Interviewer: What is the target?

Designer: A bacterial protein annotated as a putative pre-16S rRNA nuclease. The site includes a loop carrying exposed hydrophobic side chains, the neighboring strands, and charged residues on the surrounding helices.

Interviewer: Here is the target sequence: MRWLSIDHGTKKIGLAFSDELEILASPFEVWPQEEERTLDRLARLCREEGVQALCVGLPRHKDGAESATAPAARAFGESLAARTGLPLRFVNEHLSSAEAERLLRERGVKPEKRKLLLDAAAAAVILSELLEDRRAKGIAPAELD

And here is the starting design, a 67-residue minibinder: QSLEEQLKSLEKEMKEISKEAYELIREYRNSGGDKEIQKKIKELQQRLENNYETYFEIRREYRRLKQ

Folding the sequences together gives this model.
Amino acid sequence: MRWLSIDHGTKKIGLAFSDELEILASPFEVWPQEEERTLDRLARLCREEGVQALCVGLPRHKDGAESATAPAARAFGESLAARTGLPLRFVNEHLSSAEAERLLRERGVKPEKRKLLLDAAAAAVILSELLEDRRAKGIAPAELD
Amino acid sequence: QSLEEQLKSLEKEMKEISKEAYELIREYRNSGGDKEIQKKIKELQQRLENNYETYFEIRREYRRLKQ
Repeated sequence: MRWLSIDHGTKKIGLAFSDELEILASPFEVWPQEEERTLDRLARLCREEGVQALCVGLPRHKDGAESATAPAARAFGESLAARTGLPLRFVNEHLSSAEAERLLRERGVKPEKRKLLLDAAAAAVILSELLEDRRAKGIAPAELD
Repeated sequence: QSLEEQLKSLEKEMKEISKEAYELIREYRNSGGDKEIQKKIKELQQRLENNYETYFEIRREYRRLKQ
């Protein structure tokens, strides 16, 4: 499936896509979080890019405790799923800033761009974990489960 | 070459790279983790990422001109 992954935040959202064969999760963009306007913009993006499924990170604290912002991320994902009619999956987000920056460096993103793309890299790491888990479970790219 | 044509060309190339990598992942599992196959998969993943970067740049330009 071609996934859209979202790292939800109160001020910004990070976005990433997969290819249809689930080979790669690629950082896309960081957008301002403007609630309904952002949901409408995402719904259009899903149509334009042929998105087939949605992935949303659920924030956790460094110590693994559930973040107070997890309910907002879940509500955002559910609102987008309702607008698009697309299947939705949640992934526990335990990412540090260092992991997101490492992903960008390993993919050759220049240092001056890394700070602008950190939230998009977080979305790509979340999606990579989902894709790796699906592959380990033997789920084909054309199947949801 | 128009931006639409460039996007279609990149999409075709990205699909071909994805298909090649998908077949190699199957071979990698069947081999019990052959390091040379793994290296080829990583090279294809890097090519795919580079194509995605170019695709997103052209896609942004295309959206800008349509508005």

How do they fit together?

Designer: The binder's first helix lies against the target loop around L21 and I23. Its second runs past target L24 and across F17 and F28 toward the acidic E29, E48 and E49. All structures and binding effects here are computed estimates that experiments would have to confirm. Mutations always refer to the binder, and each variant is compared with its parent, the best design so far.

Interviewer: Start with K19L, E53K and R63K.

Designer: Binder K19 grazes target L21, E53 grazes target K113, and R63 forms salt bridges with target E48 and E49. Predicted affinity falls sharply. The new leucine packs against target L21, K53 finds no steady partner, and K63 keeps only the bridge to target E48. Hydrogen bonds to target I23 and S26 also disappear, but the contacts don't single out a cause.

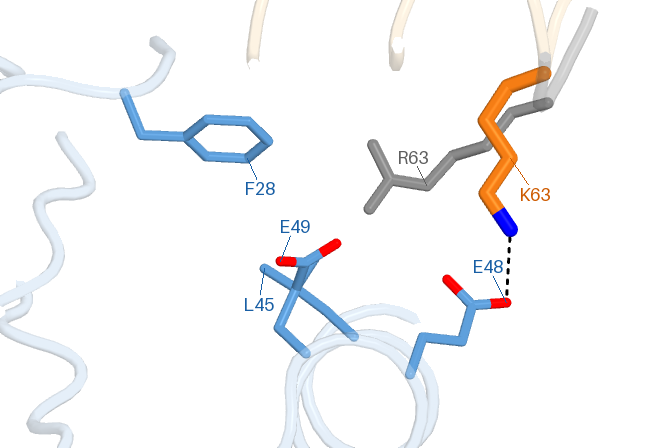
R63K near target E48 and E49, with the old side chain gray, the new one orange and target residues blue. The close-ups each come from a single predicted structure, whose polar contacts are dashed; the text goes by what most predictions agree on, which may be fewer bonds.

Interviewer: What about S18Q, A21E and L48V?

Designer: Binder S18 hydrogen-bonds to target D19 and touches L21. Binder A21 rests on target I23, and binder L48 on target D19, I23 and L24. The combination is computed to be highly unfavorable, with no reliable binding mode. Larger residues at 18 and 21 may crowd the loop, while valine shortens the reach at 48.

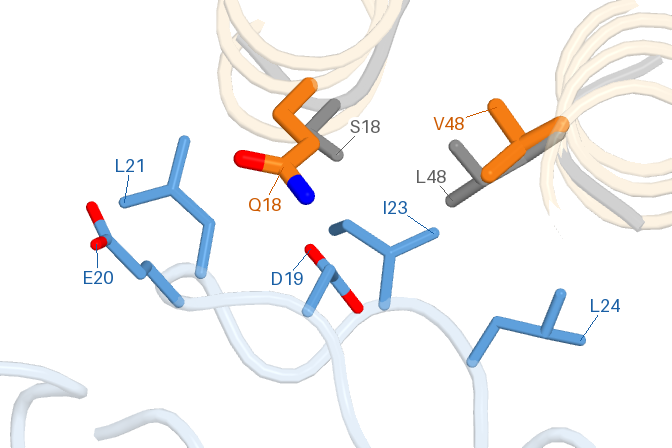
S18Q and L48V overlaid on the parent's pose, beside target D19, L21, I23 and L24.

Interviewer: And E49S, F56V and R63P?

Designer: Binder E49 contacts target L24, S26 and R107, F56 covers target F17 and F28, and R63 bridges the two target glutamates. This is predicted to weaken binding greatly, and no convincing complex forms. Valine probably covers the aromatic patch poorly, and proline tends to disrupt helices.

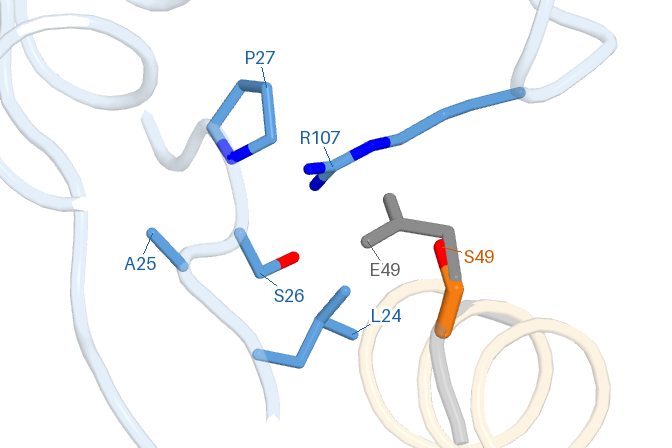
E49S overlaid on the parent's pose, near target L24, S26 and R107.

Interviewer: How do E43S, E53F and R63K fare?

Designer: Binder E43 has no steady contact, E53 just reaches target K113, and R63 pairs with target E48 and E49. Predicted affinity rises, making this the new parent. F53 packs against target R107 and V109, a plausible source of the gain, since a ring can lie along their nonpolar parts. S43 stays unengaged, and K63 bridges target E48, as binder R59 now does too. R63K evidently need not be costly.

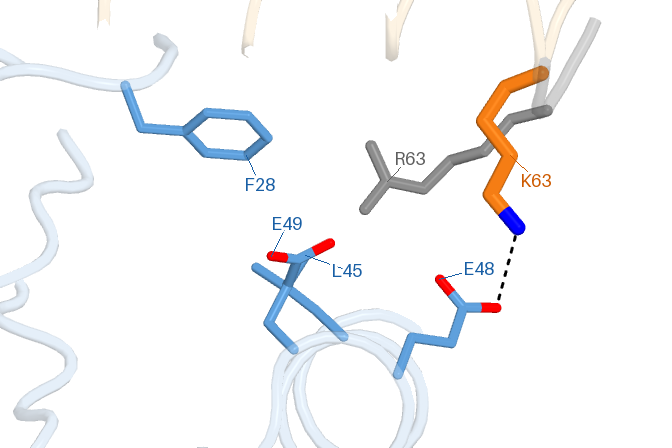
R63K beside target F28, L45, E48 and E49.

Interviewer: From that parent, what do Y22F, E49L and Y52W do?

Designer: Binder Y22 sits on target L21, I23 and P141, and binder E49 touches target L24 and bridges R107. Y52 hydrogen-bonds to target R2 and lies against D19 and S26. Predicted affinity falls steeply. F22 keeps its packing, L49 packs without the salt bridge, and W52 spreads onto target F17 but loses the hydrogen bond. That partly polar spot may need tyrosine's hydroxyl more than extra bulk.

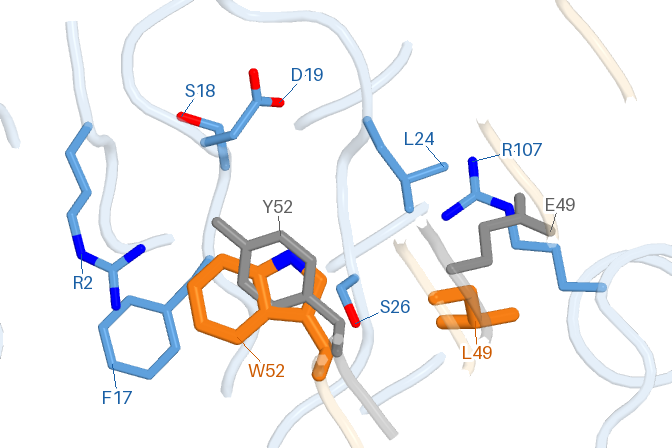
Y52W and E49L among target R2, F17, D19, L24, S26 and R107.

Interviewer: Suppose the mutations are A21V, Y22R and I25Y.

Designer: Binder A21 and Y22 both press on target I23, which I25 only brushes, and Y22 also covers target L21 and P141. The set is computed to be strongly unfavorable, leaving no dependable pose. Added bulk and a charge probably suit this hydrophobic loop poorly.

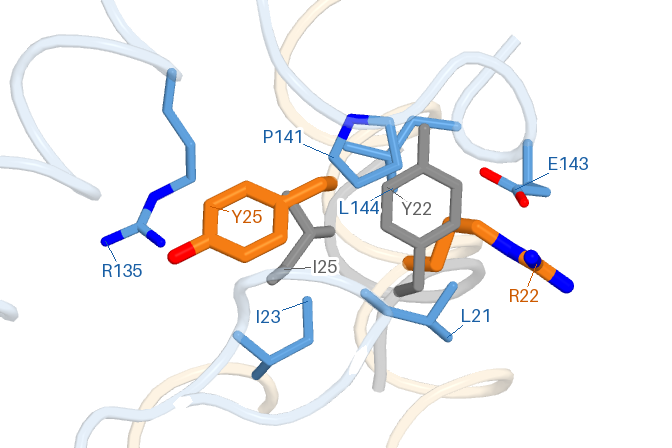
Y22R and I25Y near target L21, I23, R135 and P141.

Interviewer: What happens with E27A, Q45K and E49G?

Designer: Binder E27 has no steady partner, Q45 skims target I23 and L24, and binder E49 packs on target L24 and bridges R107. The variant is predicted to strengthen binding and becomes the parent. A27 remains unengaged, G49 hardly reaches the target, and K45 packs on target I23, despite the like charge of target R135 nearby. Binder I25 and R29 now engage R135, and F53 adds target P27. Trimming position 49 may let the helices settle better, though no mutation is isolated.

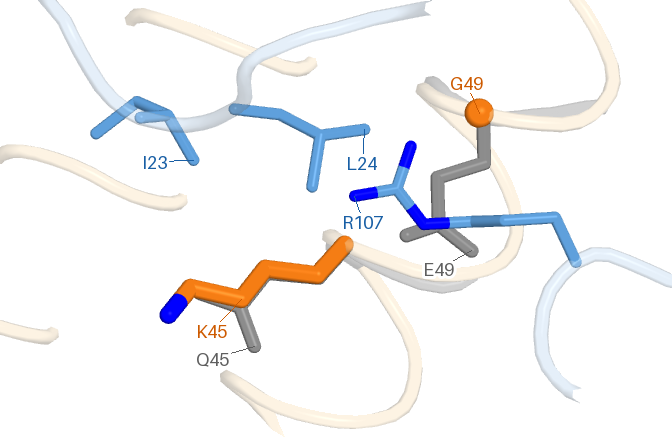
E49G and Q45K beside target I23, L24 and R107.

Interviewer: Take K15R, E36R and N51T on that background.

Designer: Only binder K15 touches the target, glancing off E20. Predicted affinity is essentially unchanged, so the parent stays. R15 makes the same light contact and the other two make none, which probably explains the tolerance. Binder R29 loses its hydrogen bond to the backbone of target R135 without evident cost.

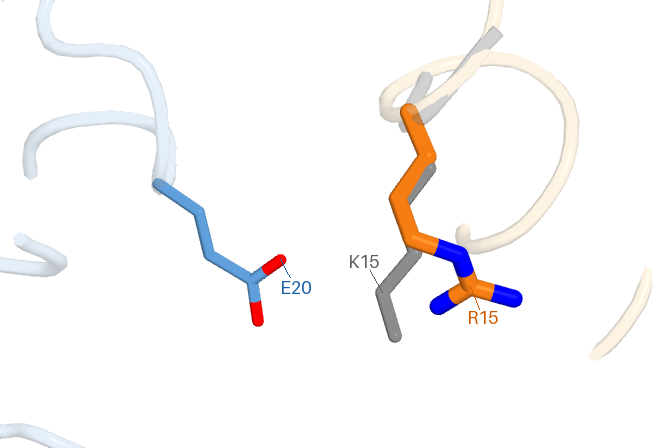
K15R next to target E20.

Interviewer: How about A21I, Y55K and R59I?

Designer: Binder A21 packs on target I23, Y55 hydrogen-bonds to target E49, and R59 bridges target E48 and E49. Predicted affinity falls a long way. I21 still touches target I23, but I59 cannot form salt bridges. K55 bridges target E49 while sitting near the positive R2, and binder Y52 loses its bond to that arginine. Disruption of this polar network likely contributes.

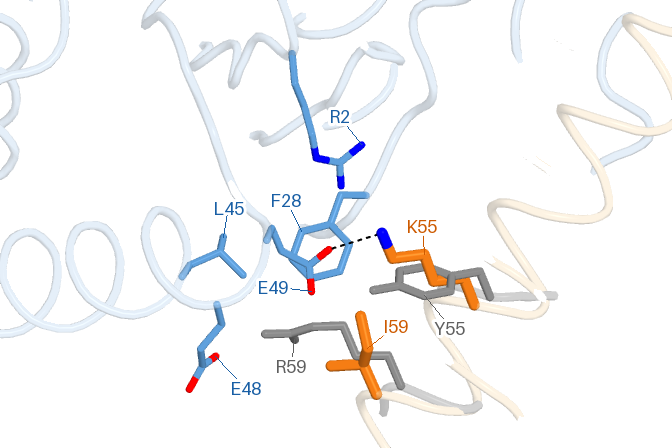
R59I and Y55K near target R2, E48 and E49.

Interviewer: And K15R with R29E and Q38L?

Designer: Binder K15 grazes target E20, R29 packs on target R135 and bonds to its backbone, and Q38 has no steady contact. The computed effect is neutral. R15 and L38 are unengaged, and E29 only brushes target R135, suggesting that this edge contact is dispensable.

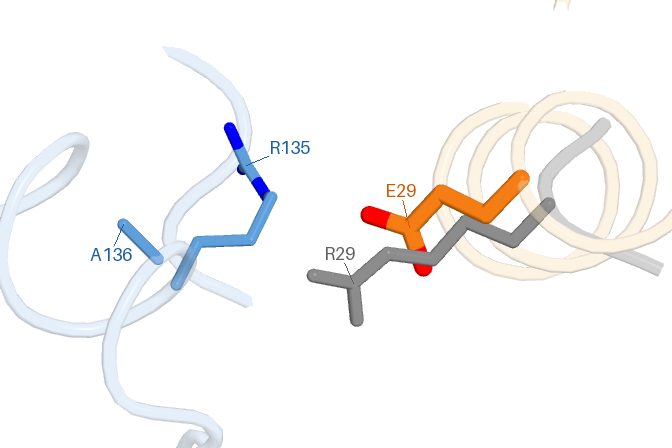
R29E beside target R135 and A136.

Interviewer: What of Q1M, K19Q and G49A?

Designer: Binder Q1 is free of the target, while K19 and G49 lightly touch target L21 and L24, respectively. Predicted binding holds about level, and the parent is kept. M1 remains free, Q19 packs on target L21, and A49 skims target L24 and R107. Binder F53 loses target P27 and R107, so small gains and losses may cancel.

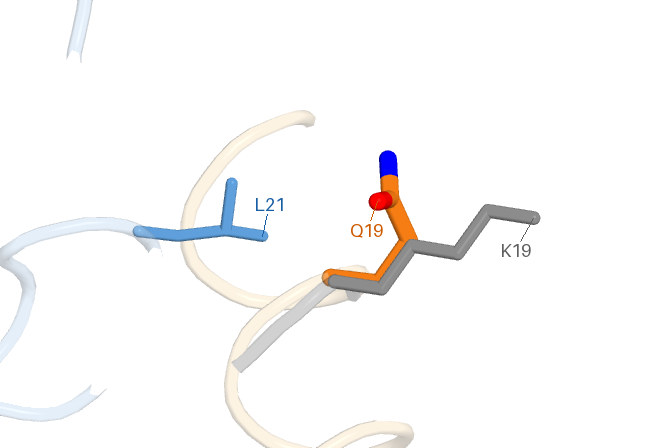
K19Q beside target L21.

Interviewer: Consider K19R, F53Y and R59M.

Designer: Binder K19 grazes target L21, F53 lies on target P27, R107 and V109, and R59 pairs with target E48 and E49. These mutations are predicted to weaken binding. R19 changes little, Y53 keeps only target V109, and M59 trades its salt bridges for packing on target F28. Binder Y52 and Y55 also lose their hydrogen bonds, so the polar network again looks important.

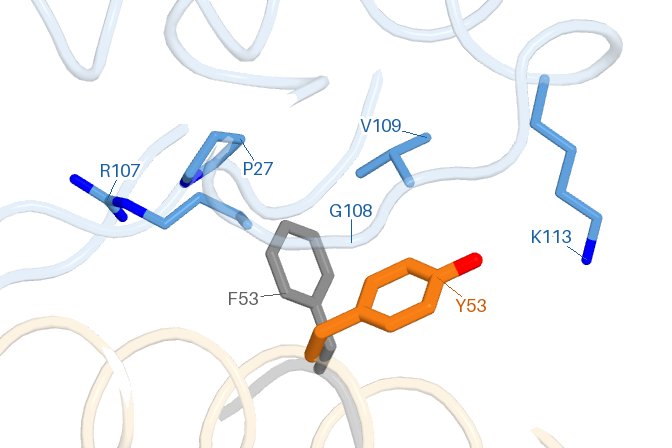
F53Y near target P27, R107 and V109.

Interviewer: What is predicted for K19E, K45L and F56N?

Designer: Binder K19 brushes target L21, K45 rests on target I23, and F56 spans target F17, S26, P27 and F28. Predicted affinity falls heavily. E19 packs on target L21, L45 makes only light contact, and N56 retains just target F28. Binder Y52 also loses target R2 and D19. A small polar residue at 56 probably leaves the aromatic patch poorly covered.

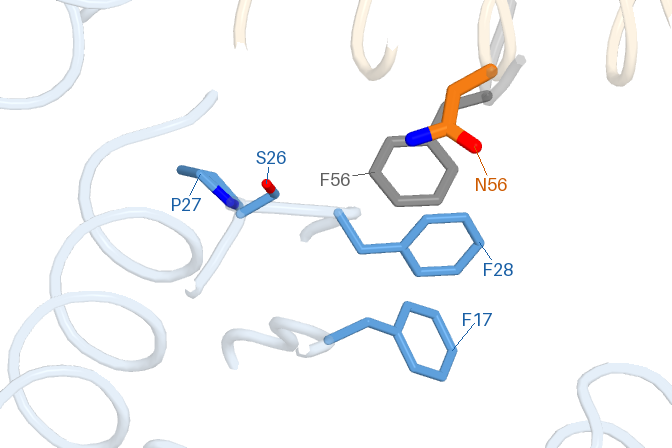
F56N against target F17, S26, P27 and F28.

Interviewer: And L48I, Y52D and K63H?

Designer: Binder L48 packs on target I23 and L24, Y52 bonds to target R2 and touches D19 and S26, and K63 bridges target E48. The variant is computed to be unfavorable. I48 preserves the packing, but D52 contacts only target S26, with a hydrogen bond, and H63 scarcely reaches target E48. Shorter reach at 52 and the lost salt bridge are both plausible causes.

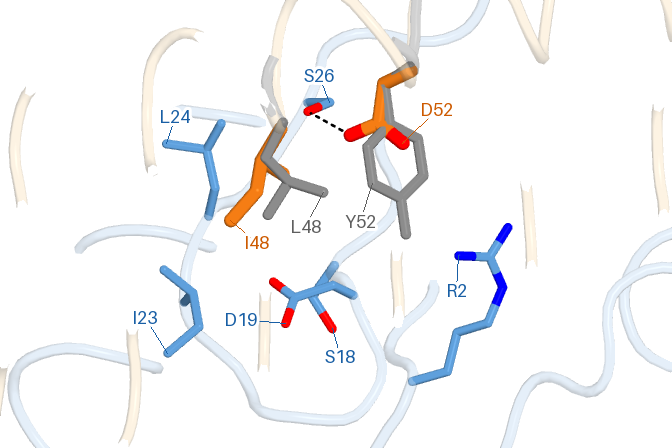
Y52D and L48I near target R2, D19, I23, L24 and S26.

Interviewer: What comes of Y22I, Y55F and R59L?

Designer: Binder Y22 covers target L21, I23 and P141, Y55 bonds to target E49, and R59 bridges target E48 and E49. They are predicted to weaken binding severely, with no trustworthy pose. Neither phenylalanine nor leucine can supply those polar bonds, and isoleucine may cover the loop less well.

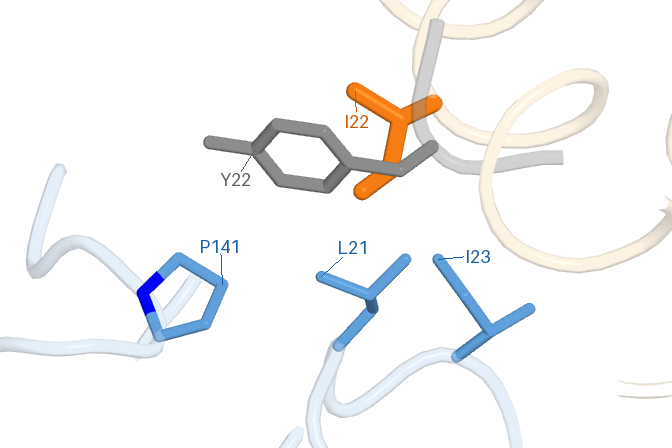
Y22I beside target L21, I23 and P141.

Interviewer: How do Y22Q, R29M and F53L compare?

Designer: Binder Y22 has those same loop contacts, R29 holds target R135, and F53 meets target P27, R107 and V109. Predicted affinity falls. Q22 keeps only target L21, M29 disengages, and L53 keeps only target V109. Since position 29 tolerates change, reduced packing at 22 or 53 is the likelier explanation.

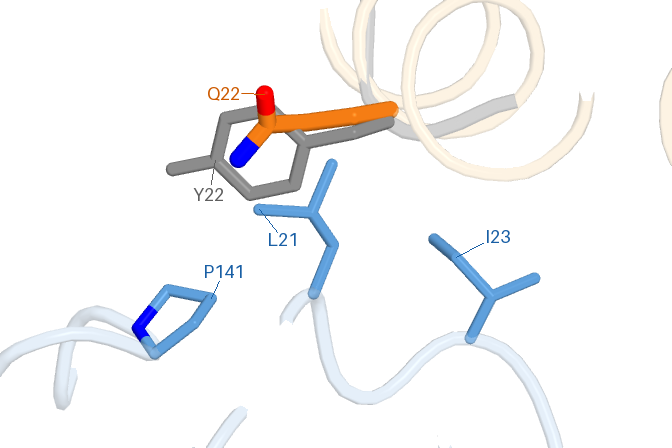
Y22Q beside target L21, I23 and P141.

Interviewer: What about R29E, E36A and F53R?

Designer: Binder R29 contacts target R135, E36 has no steady partner, and F53 covers its patch around target R107. No appreciable change in binding is predicted, so the parent stands. E29 grazes target R135, A36 stays free, and R53 hydrogen-bonds to the backbone of target R107. That bond may compensate for the ring's packing.

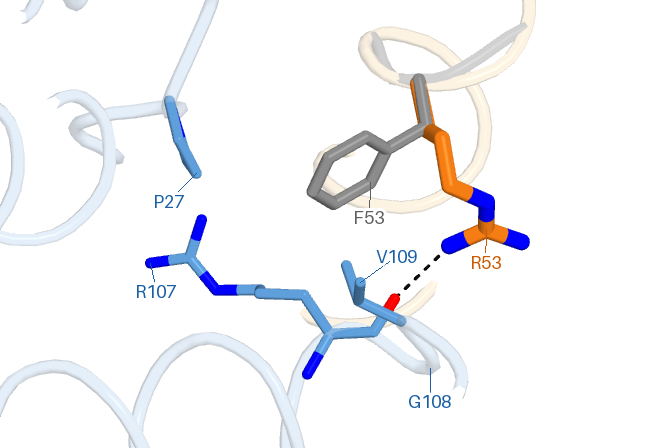
F53R near target P27, R107, G108 and V109.

Interviewer: Now K45M, Y52Q and R60N?

Designer: Binder K45 packs on target I23, Y52 engages target R2, D19 and S26, and R60 bridges target E29. This is computed to be very unfavorable, and the binder shifts. M45 stays on target I23, Q52 moves to target L24, A25 and S26, and N60 only skims target F28 and L117. Losing both polar anchors may let the helix slide.

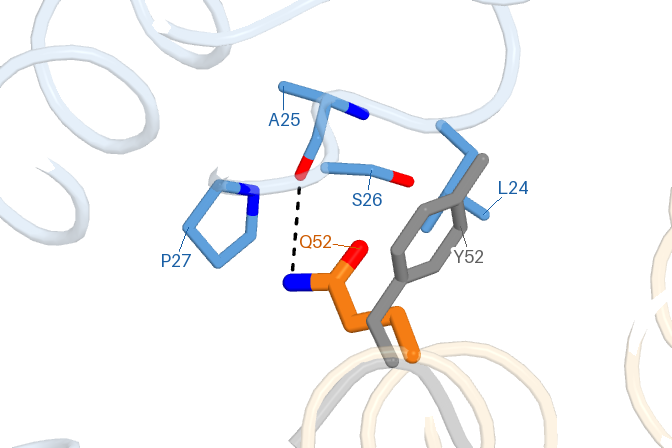
Y52Q near target L24, A25 and S26, with the parent overlaid on the variant's pose.

Interviewer: And S18Q, A21K and R29F?

Designer: Binder S18 bonds to target D19 and touches L21, A21 rests on target I23, and R29 holds target R135. Predicted affinity falls drastically, and no credible pose remains. As with the earlier S18Q variant, longer side chains at 18 and 21 probably crowd the loop.

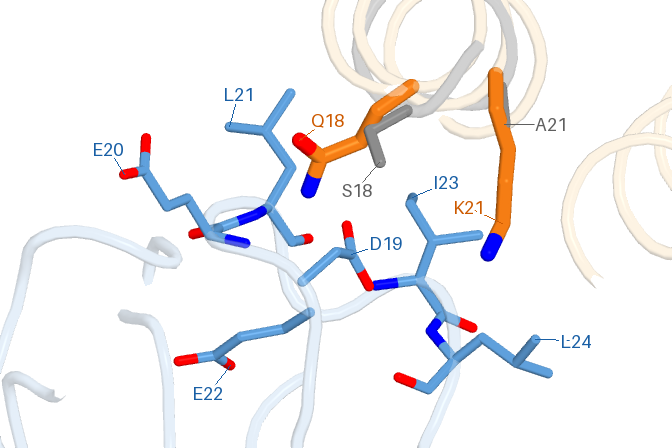
S18Q and A21K overlaid on the parent's pose, beside target D19, L21 and I23.

Interviewer: Which design is best overall?

Designer: The one carrying E43S, E53F and R63K, followed by E27A, Q45K and E49G. Its interface is confidently modelled, and its predicted affinity exceeds the starting design's.

Its sequence is: QSLEEQLKSLEKEMKEISKEAYELIRAYRNSGGDKEIQKKIKSLKQRLGNNYFTYFEIRREYKRLKQ

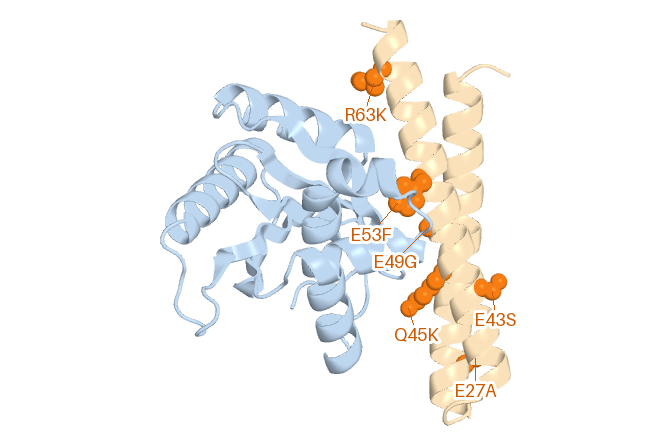
The final complex, with the target pale blue, the binder pale orange and side chains that differ from the start as orange spheres.

Interviewer: So what does this target want from a binder?

Designer: Mutations always come in groups here, so individual preferences are inferences. Against the target's hydrophobic loop, the predictions favor small binder residues at 18 and 21, tyrosine at 22, leucine at 48 and lysine at 45, with glycine or alanine at 49. Across the strands, they favor binder Y52, whose hydroxyl reaches target R2, and F56 over target F17 and F28. Binder position 53 does well with phenylalanine or arginine reaching target R107.

The acidic end of the site favors a hydrogen-bonding tyrosine at binder position 55 and positive side chains at 59, 60 and 63. Peripheral binder positions such as 15, 29 and 36 tolerate change. The predictions argue against bulk at 18 and 21, shrinking the aromatics at 22, 52 and 56, and replacing the polar partners of the target's glutamates with hydrophobic side chains.